# Side-chain requirements of a nanobody against a YwqK family antitoxin

The target was a YwqK family antitoxin from a toxin-antitoxin system of an unclassified bacterium, possibly a single domain of the protein. Its binding site consisted mainly of strands rich in hydrophobic side chains, together with a loop of tyrosine, asparagine, glycine and isoleucine residues.

Target sequence: MNHLLFYFLLSISILFSENRNIVHTEIYYNGNIKSITNHVKHGKGIRKWSHEEYDIDGNKHGAWIGWDENGLMSYETVWEFGIYRQYREWHSNGEKKLIMKYDKEGNLTLFKKWNEEGKELVEDLSLHDH

Starting nanobody (VHH) sequence: QVQLQESGGGLVQTGGSLRLSCKASGRTDGIYAMAWSRQAPGKQREFVASIFLSIGKTYYSGSVKGRFTVSRDNAKETVYLQMNDLKPEDSAVYYCAAKALRIPGGRLRQNAYWGRGTQVTVSS

Backbone model:
């Protein structure tokens, strides 16, 4: 008996395959999509290229991720019950590039950028006014 | 293009039984789950039961667990809801839904289809 089959009572996983595309889905008990992870076959390997999450009512929720052709994370958005909270980007060398954070009213609360060497790009705000 | 046709609703006394049917027709490939929901006047639609067709796994709301049973025929074109020990609070319009996933051209497409509903009335 495979004991792992009895530990997933709250959601169901479904795998789809067509040509080089493989889609792994997780499904809530009510049949609504919980997550979608897209893969593509590449040589002998399998690569992720996108990931999406939802709450049980179908709103965007959790992490929404894209990967580049080398398997490195390229971008991420973070959602809470349909509300956009965060955006991150990476350079193709894997160094962080951009982060933006938002409050629940949609106001930008954090903005930072870095170059490909990992150096933060900051303006001198001491001249910014009043 | 999936059509859902519900049947089997009606008037029944407290403690009685009814069996609802939902037949799916049209483009039924890709349907992975079918579900029953209900809505009483002035209330939000609520989940009743579901069945995942490939593995036969079923789920029930707490209010109906042990009294209702969802099942399917061998061809998987029809799902049933057997309702036993009915109570006045089970009175509602019962809706069938079908959920489908397809990957046309490698892109995931999700669809939900709903029936028109069938009335169940439980008299005291």
């Amino acid at each position: 008996m495979n004991h792992l089959l009895f530990y997933f009572l709250l959601s169901i996983s479904i795998l789809f395959s067509e040509n080089r595309n493989i889609v792994h889905t997780e499904i809530y008990y009510n049949g609504n999509i919980k997550s979608i992870t897209n893969h593509v076959k590449h040589g002998k390997g399998i690569r992720k290229w996108s990931h999406e999450e939802y709450d049980i009512d179908g709103n965007k929720h959790g992490a929404w991720i894209g990967w580049d052709e080398n398997g490195l994370m390229s971008y991420e958005t973070v959602w809470e019950f349909g509300i956009y909270r965060q955006y991150r980007e990476w350079h193709s060398n894997g160094e962080k590039k951009l982060i933006m954070k938002y409050d629940k009213e949609g106001n930008l609360t954090l903005f930072k950028k870095w170059n490909e060497e990992g150096k933060e790009l900051v303006e001198d705000l001491s001249l910014h006014d009043h | 293009q999936v059509q859902l046709q519900e049947s089997g609703g009606g008037l029944v006394q407290t403690g009685g039984s009814l069996r609802l049917s939902c037949k799916a027709s049209g483009r039924t490939d890709g349907i992975y789950a079918m579900a029953w929901s209900r809505q009483a006047p002035g209330k939000q639609r609520e989940f009743v039961a579901s069945i995942f067709l490939s593995i036969g796994k079923t789920y029930y709301s707490g209010s109906v667990k042990g009294r209702f049973t969802v099942s399917r025929d061998n061809a998987k074109e029809t799902v049933y809801l057997q309702m036993n020990d009915l109570k006045p609070e089970d009175s509602a319009v019962y809706y069938c839904a079908a959920k489908a996933l397809r990957i046309p051209g490698g892109r995931l497409r999700q669809n939900a289809y709903w029936g028109r509903g069938t009335q169940v009335t439980v008299s005291s």

Residues were numbered sequentially along each chain, without an antibody numbering scheme. All structures and changes in binding were computed predictions, not measurements. Each trial made one substitution in the working design, the best nanobody so far, and was judged against it.

## The binding loops across the target strands

The first trial, Tyr59Phe in CDR2, gave higher predicted affinity and was carried forward. The tyrosine had hydrogen-bonded to the backbone of target Leu9 and rested against target Tyr29. Phenylalanine, lacking the hydroxyl, gave up that bond but kept Tyr29 and added target Leu10, suggesting that a nonpolar ring suited this patch better.

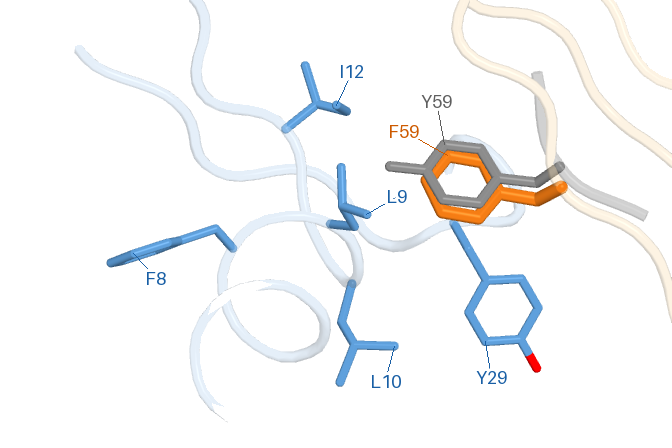
Tyr59Phe, with the old side chain in gray, the new one in orange, and target residues including Leu9, Leu10 and Tyr29 in blue. In every panel, a dashed line is a polar contact in that particular model; the text goes by what most predictions agree on, which may be fewer bonds.

Ile103Val in CDR3 left predicted affinity about the same and was not kept. Isoleucine had contacted target Phe16 and Glu18, whereas the shorter valine reached only Phe16. The Glu18 contact therefore seemed to contribute little.

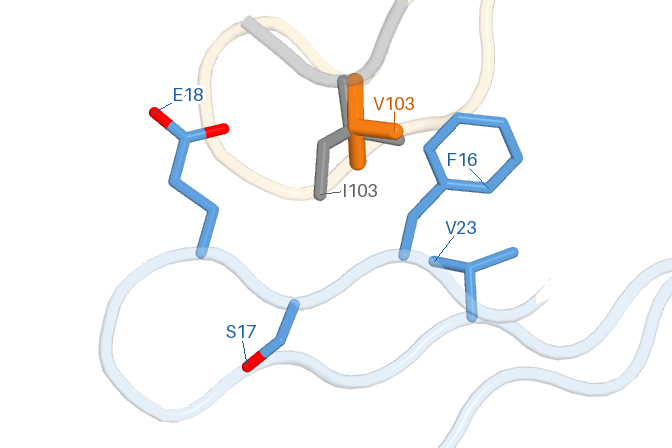
Ile103Val beside target Phe16, Ser17, Glu18 and Val23.

With Tyr32Trp in CDR1, the nanobody was expected to be a far weaker binder, so tyrosine stayed. It had lain against target Ile14 and Ile27 while hydrogen-bonding to the backbone of Gly31. The variant could not be placed reliably on the target, perhaps because the larger indole could not reproduce this combination of fit and bonding.

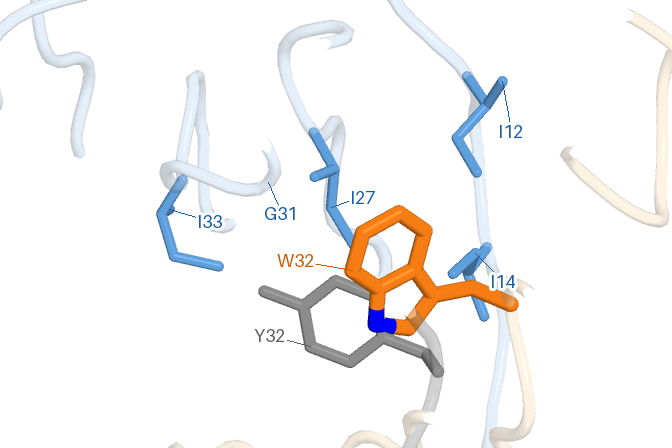
Tyr32Trp near target Ile14, Ile27, Gly31 and Ile33.

## CDR2 between target Ile12 and Tyr29

Lys57Ile made no appreciable difference to predicted affinity and was set aside. Both side chains only grazed target Ile12, so the added hydrophobicity probably had little surface to act on.

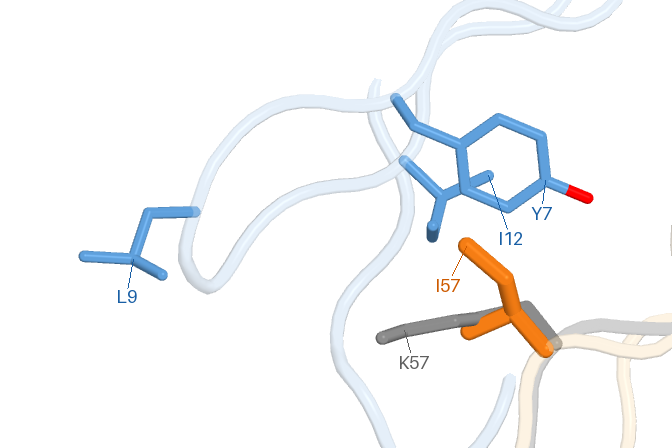
Lys57Ile with target Tyr7, Leu9 and Ile12.

Predicted affinity was far lower after Ser50Tyr, which was rejected. Serine had formed a hydrogen bond to the backbone of target Tyr29, and the variant yielded no dependable model of the complex. A small residue so close to the target's main chain plausibly left no room for an aromatic ring.

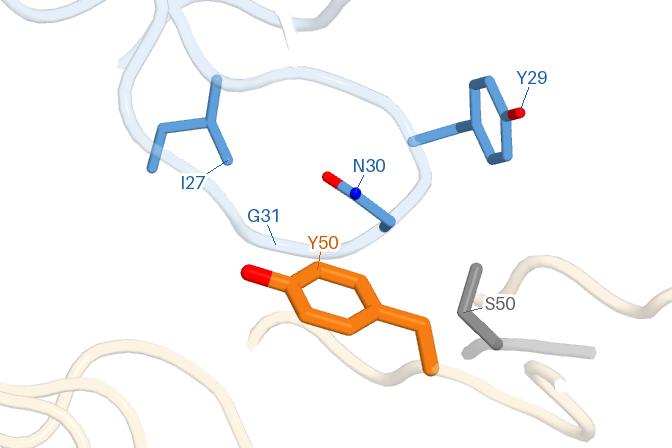
Ser50Tyr beside target Ile27, Tyr29, Asn30 and Gly31.

The Ile55Gly variant was expected to bind about as well as the working design and did not replace it. Removing the side chain ended a marginal contact with target Ile12, and binder Lys99 also lost its hydrogen bond to the backbone of target Asn30. Neither interaction appeared essential.

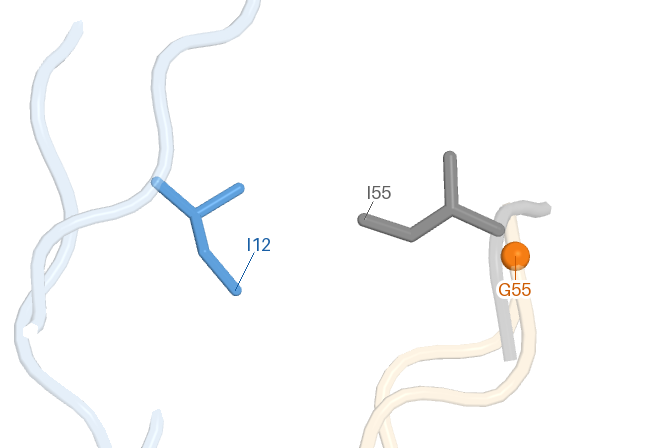
Ile55Gly next to target Ile12.

## The CDR3 and CDR1 margins

Ala112Asp, near the end of CDR3, raised predicted affinity and joined Phe59 in the working design. Alanine had made no consistent contact, while aspartate lightly brushed target Asn32. Elsewhere, binder Ile55 gained a contact with target Leu5 and binder Lys57 with target Tyr7, although binder Lys99 lost its bond to the Asn30 backbone. With so little direct contact, the benefit may have been indirect.

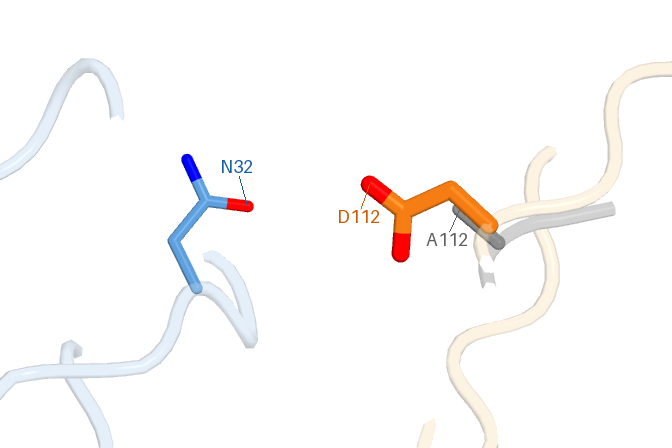
Ala112Asp next to target Asn32.

Asp29Trp in CDR1 lowered predicted affinity sharply and was discarded. Neither residue engaged the target consistently, yet binder Tyr32 lost its packing against target Gly31, and binder Leu101 lost target Ile33. The bulky ring may have disturbed the arrangement of the binding loops from outside the interface.

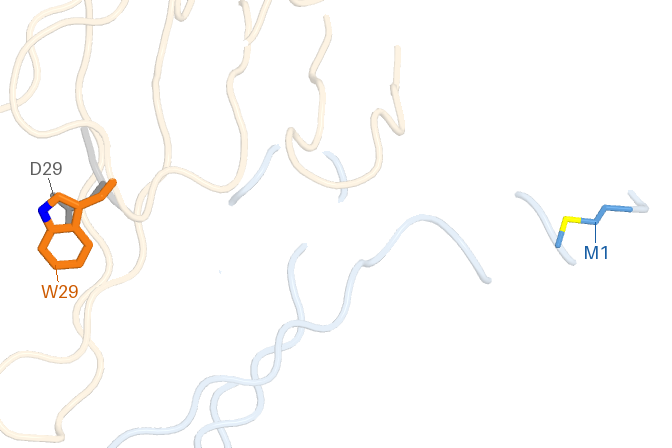
Asp29Trp with target Met1.

Predicted affinity was essentially unchanged by Gln110His in CDR3, and glutamine was retained. Both side chains lay against target Ile33, which apparently accepted either. The contact between binder Ile55 and target Leu5 disappeared without evident cost.

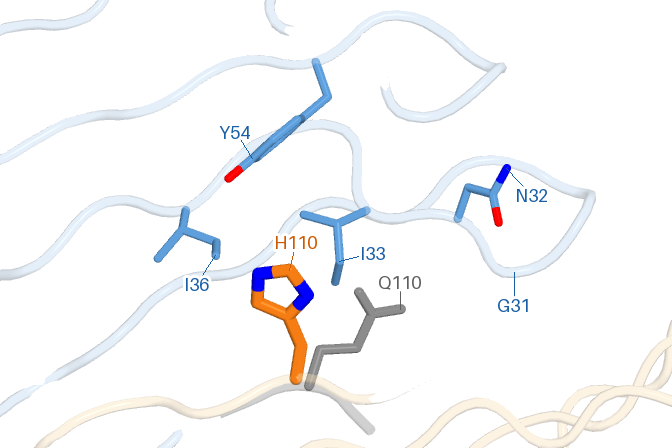
Gln110His near target Asn32, Ile33, Ile36 and Tyr54.

## CDR2 against target Ile27 and the adjoining loop

Phe52Ile was expected to produce a much weaker binder and was dropped. Phenylalanine had covered target Ile12 and Ile27, but no reliable binding arrangement emerged with isoleucine. Hydrophobicity alone thus seemed insufficient, and the ring's reach and flat face were probably needed to span the two target side chains.

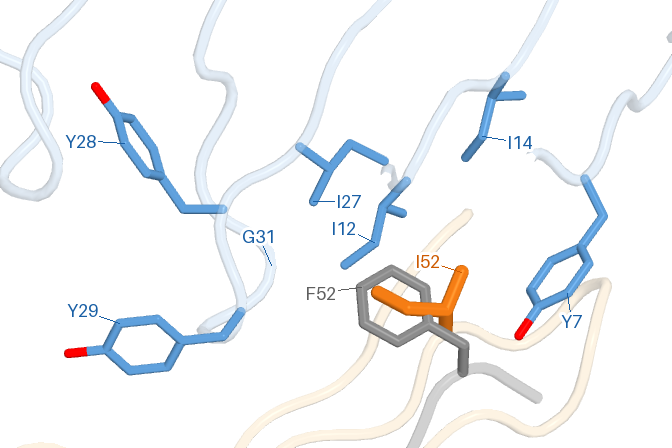
Phe52Ile among target Ile12, Ile14, Ile27 and Tyr29.

Ser50His gave much lower predicted affinity, leaving the working design as it was. Whereas serine had bonded to the backbone of target Tyr29, the histidine variant's position on the target was uncertain. Histidine and tyrosine can both form hydrogen bonds, so their bulk was the likelier problem.

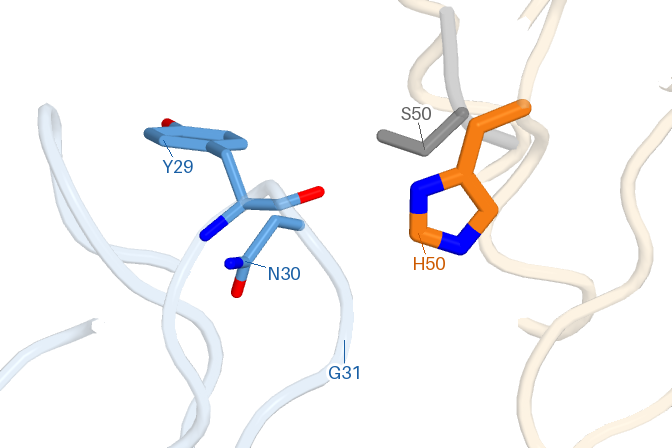
Ser50His beside target Tyr29, Asn30 and Gly31.

## CDR3 and the neighbouring CDR1

With Leu108Pro in CDR3, predicted affinity was far higher, and the substitution entered the working design. Leucine had contacted target Phe16, Val23 and Ile36. Proline kept the latter two and reached Asn38 as the nanobody shifted on the target. Binder Tyr32 gained target Phe16 and Ile33, and binder Ile103 gained Ser17, while binder Ile55, Lys57 and Leu101 lost target Leu5, Tyr7 and Ile33, respectively. Because proline restricts the backbone, it may have favored a loop shape that seated the whole interface better.

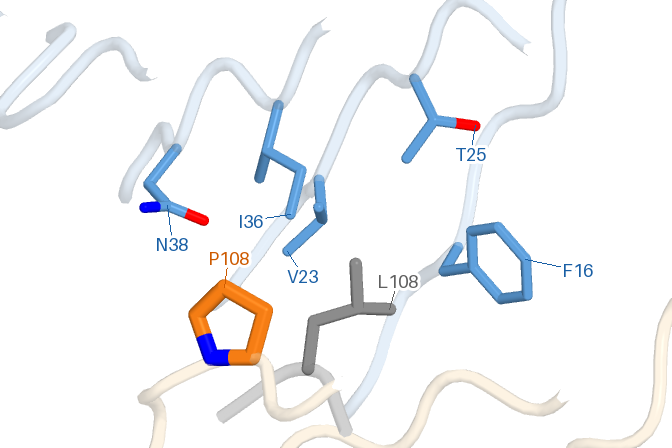
Leu108Pro with target Phe16, Val23, Thr25, Ile36 and Asn38.

The Lys99Asn variant, altered in CDR3, was expected to be a weaker binder and was not adopted. Lysine had rested against target Gly31 and hydrogen-bonded to Asn32. Asparagine still touched Gly31 but bonded to its backbone instead. The two bonds were apparently not equivalent, although the loss of lysine's length or charge could also have mattered.

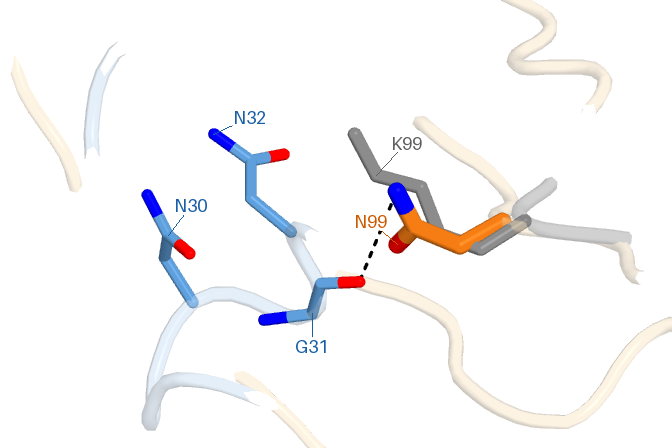
Lys99Asn beside target Asn30, Gly31 and Asn32.

Asp29Ser in CDR1 had little effect on predicted affinity and was not carried forward. Neither residue made a lasting contact with the target. Since the negative charge proved dispensable, the earlier penalty for tryptophan more likely arose from its size or hydrophobicity.

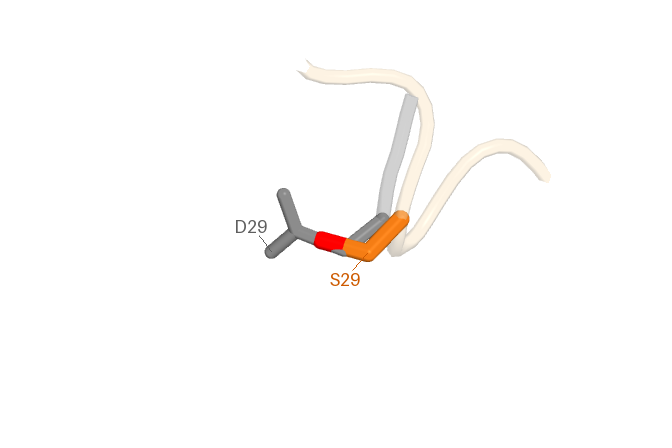
Asp29Ser, with no target residue close enough to be drawn.

## Binder positions 50 and 52

Ser50Tyr, now tried in the design carrying Pro108 and Asp112, again gave far lower predicted affinity and was rejected. Serine had still been bonded to the backbone of target Tyr29, and the tyrosine variant again lacked a trustworthy placement. The shifted interface seemed no more able to accommodate a ring here.

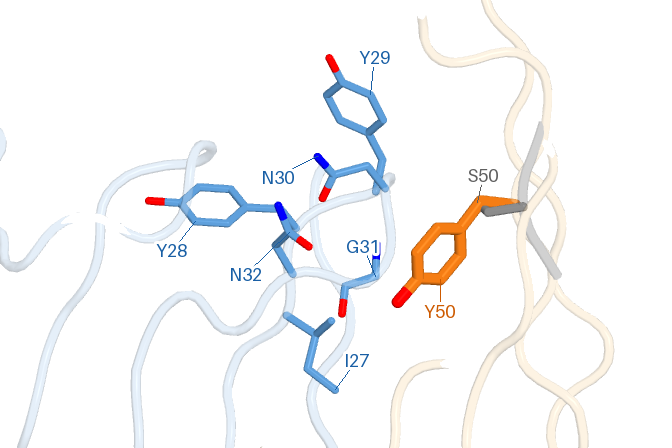
Ser50Tyr laid onto the working design's pose, with target Ile27, Tyr29, Asn30 and Gly31.

A large fall in predicted affinity followed Phe52Lys, so phenylalanine remained. Its ring now met target Ile12, Ile14 and Ile27, whereas the lysine variant could not be modelled on the target with confidence. A charge would be poorly suited to this nonpolar cluster, but the similar result with isoleucine pointed to loss of the ring as the shared cause.

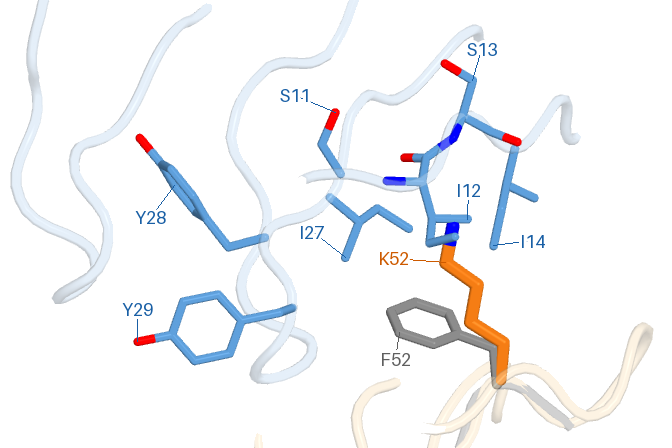
Phe52Lys laid onto the working design's pose, with target Ile12, Ile14 and Ile27.

Ser50Thr left predicted affinity roughly level, and serine was kept. Threonine preserved the hydrogen bond to the backbone of target Tyr29 and added contact with Asn30, while binder Tyr32 lost its packing against target Gly31. The position thus appeared to tolerate an extra methyl group on a small hydroxyl-bearing residue.

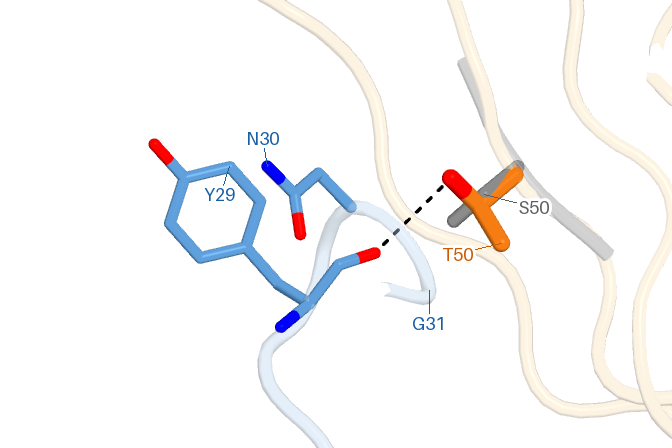
Ser50Thr beside target Tyr29, Asn30 and Gly31.

## The interface as a whole

The best design was Tyr59Phe/Leu108Pro/Ala112Asp. It was expected to be a far stronger binder than the starting nanobody, and its interface was predicted with confidence.

Final sequence: QVQLQESGGGLVQTGGSLRLSCKASGRTDGIYAMAWSRQAPGKQREFVASIFLSIGKTFYSGSVKGRFTVSRDNAKETVYLQMNDLKPEDSAVYYCAAKALRIPGGRPRQNDYWGRGTQVTVSS

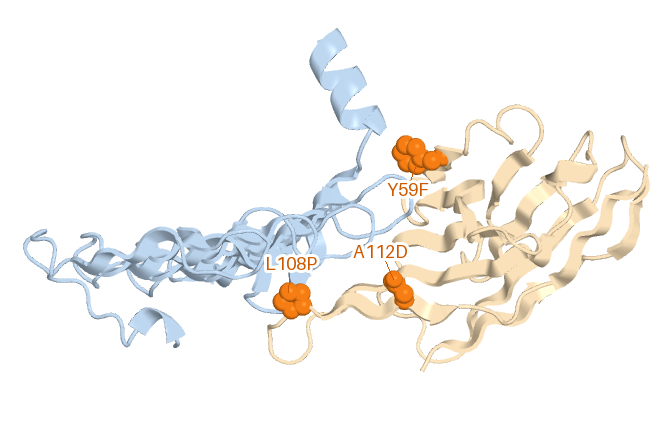
The final complex, with the target in pale blue, the nanobody in pale orange, and the side chains changed by Tyr59Phe/Leu108Pro/Ala112Asp as orange spheres.

The predictions favored aromatic binder residues over the target's hydrophobic strands: Tyr32 and Phe52 around Ile14 and Ile27, and Phe59 against Ile12 and the loop residue Tyr29. At the target loop, they favored serine or threonine at binder position 50 to bond with the Tyr29 backbone, and lysine at 99 to reach Asn32. Framework Phe47, never varied, also lay against this loop.

In CDR3, the preference was for proline at 108, facing target Val23, Ile36 and Asn38, and for aspartate over alanine at 112. Binder Leu101, also untested, and Ile103 covered target Phe16, while binder Gln110 contacted target Ile33 and Ile36 and hydrogen-bonded to Tyr54. Positions 55, 57, 103 and 110 each tolerated the one substitution tried, though all were tested before the interface shifted. The changes to avoid, according to the predictions, were a ring at 50, loss of the ring at 52, tryptophan at 29 or 32, and shortening Lys99 to asparagine.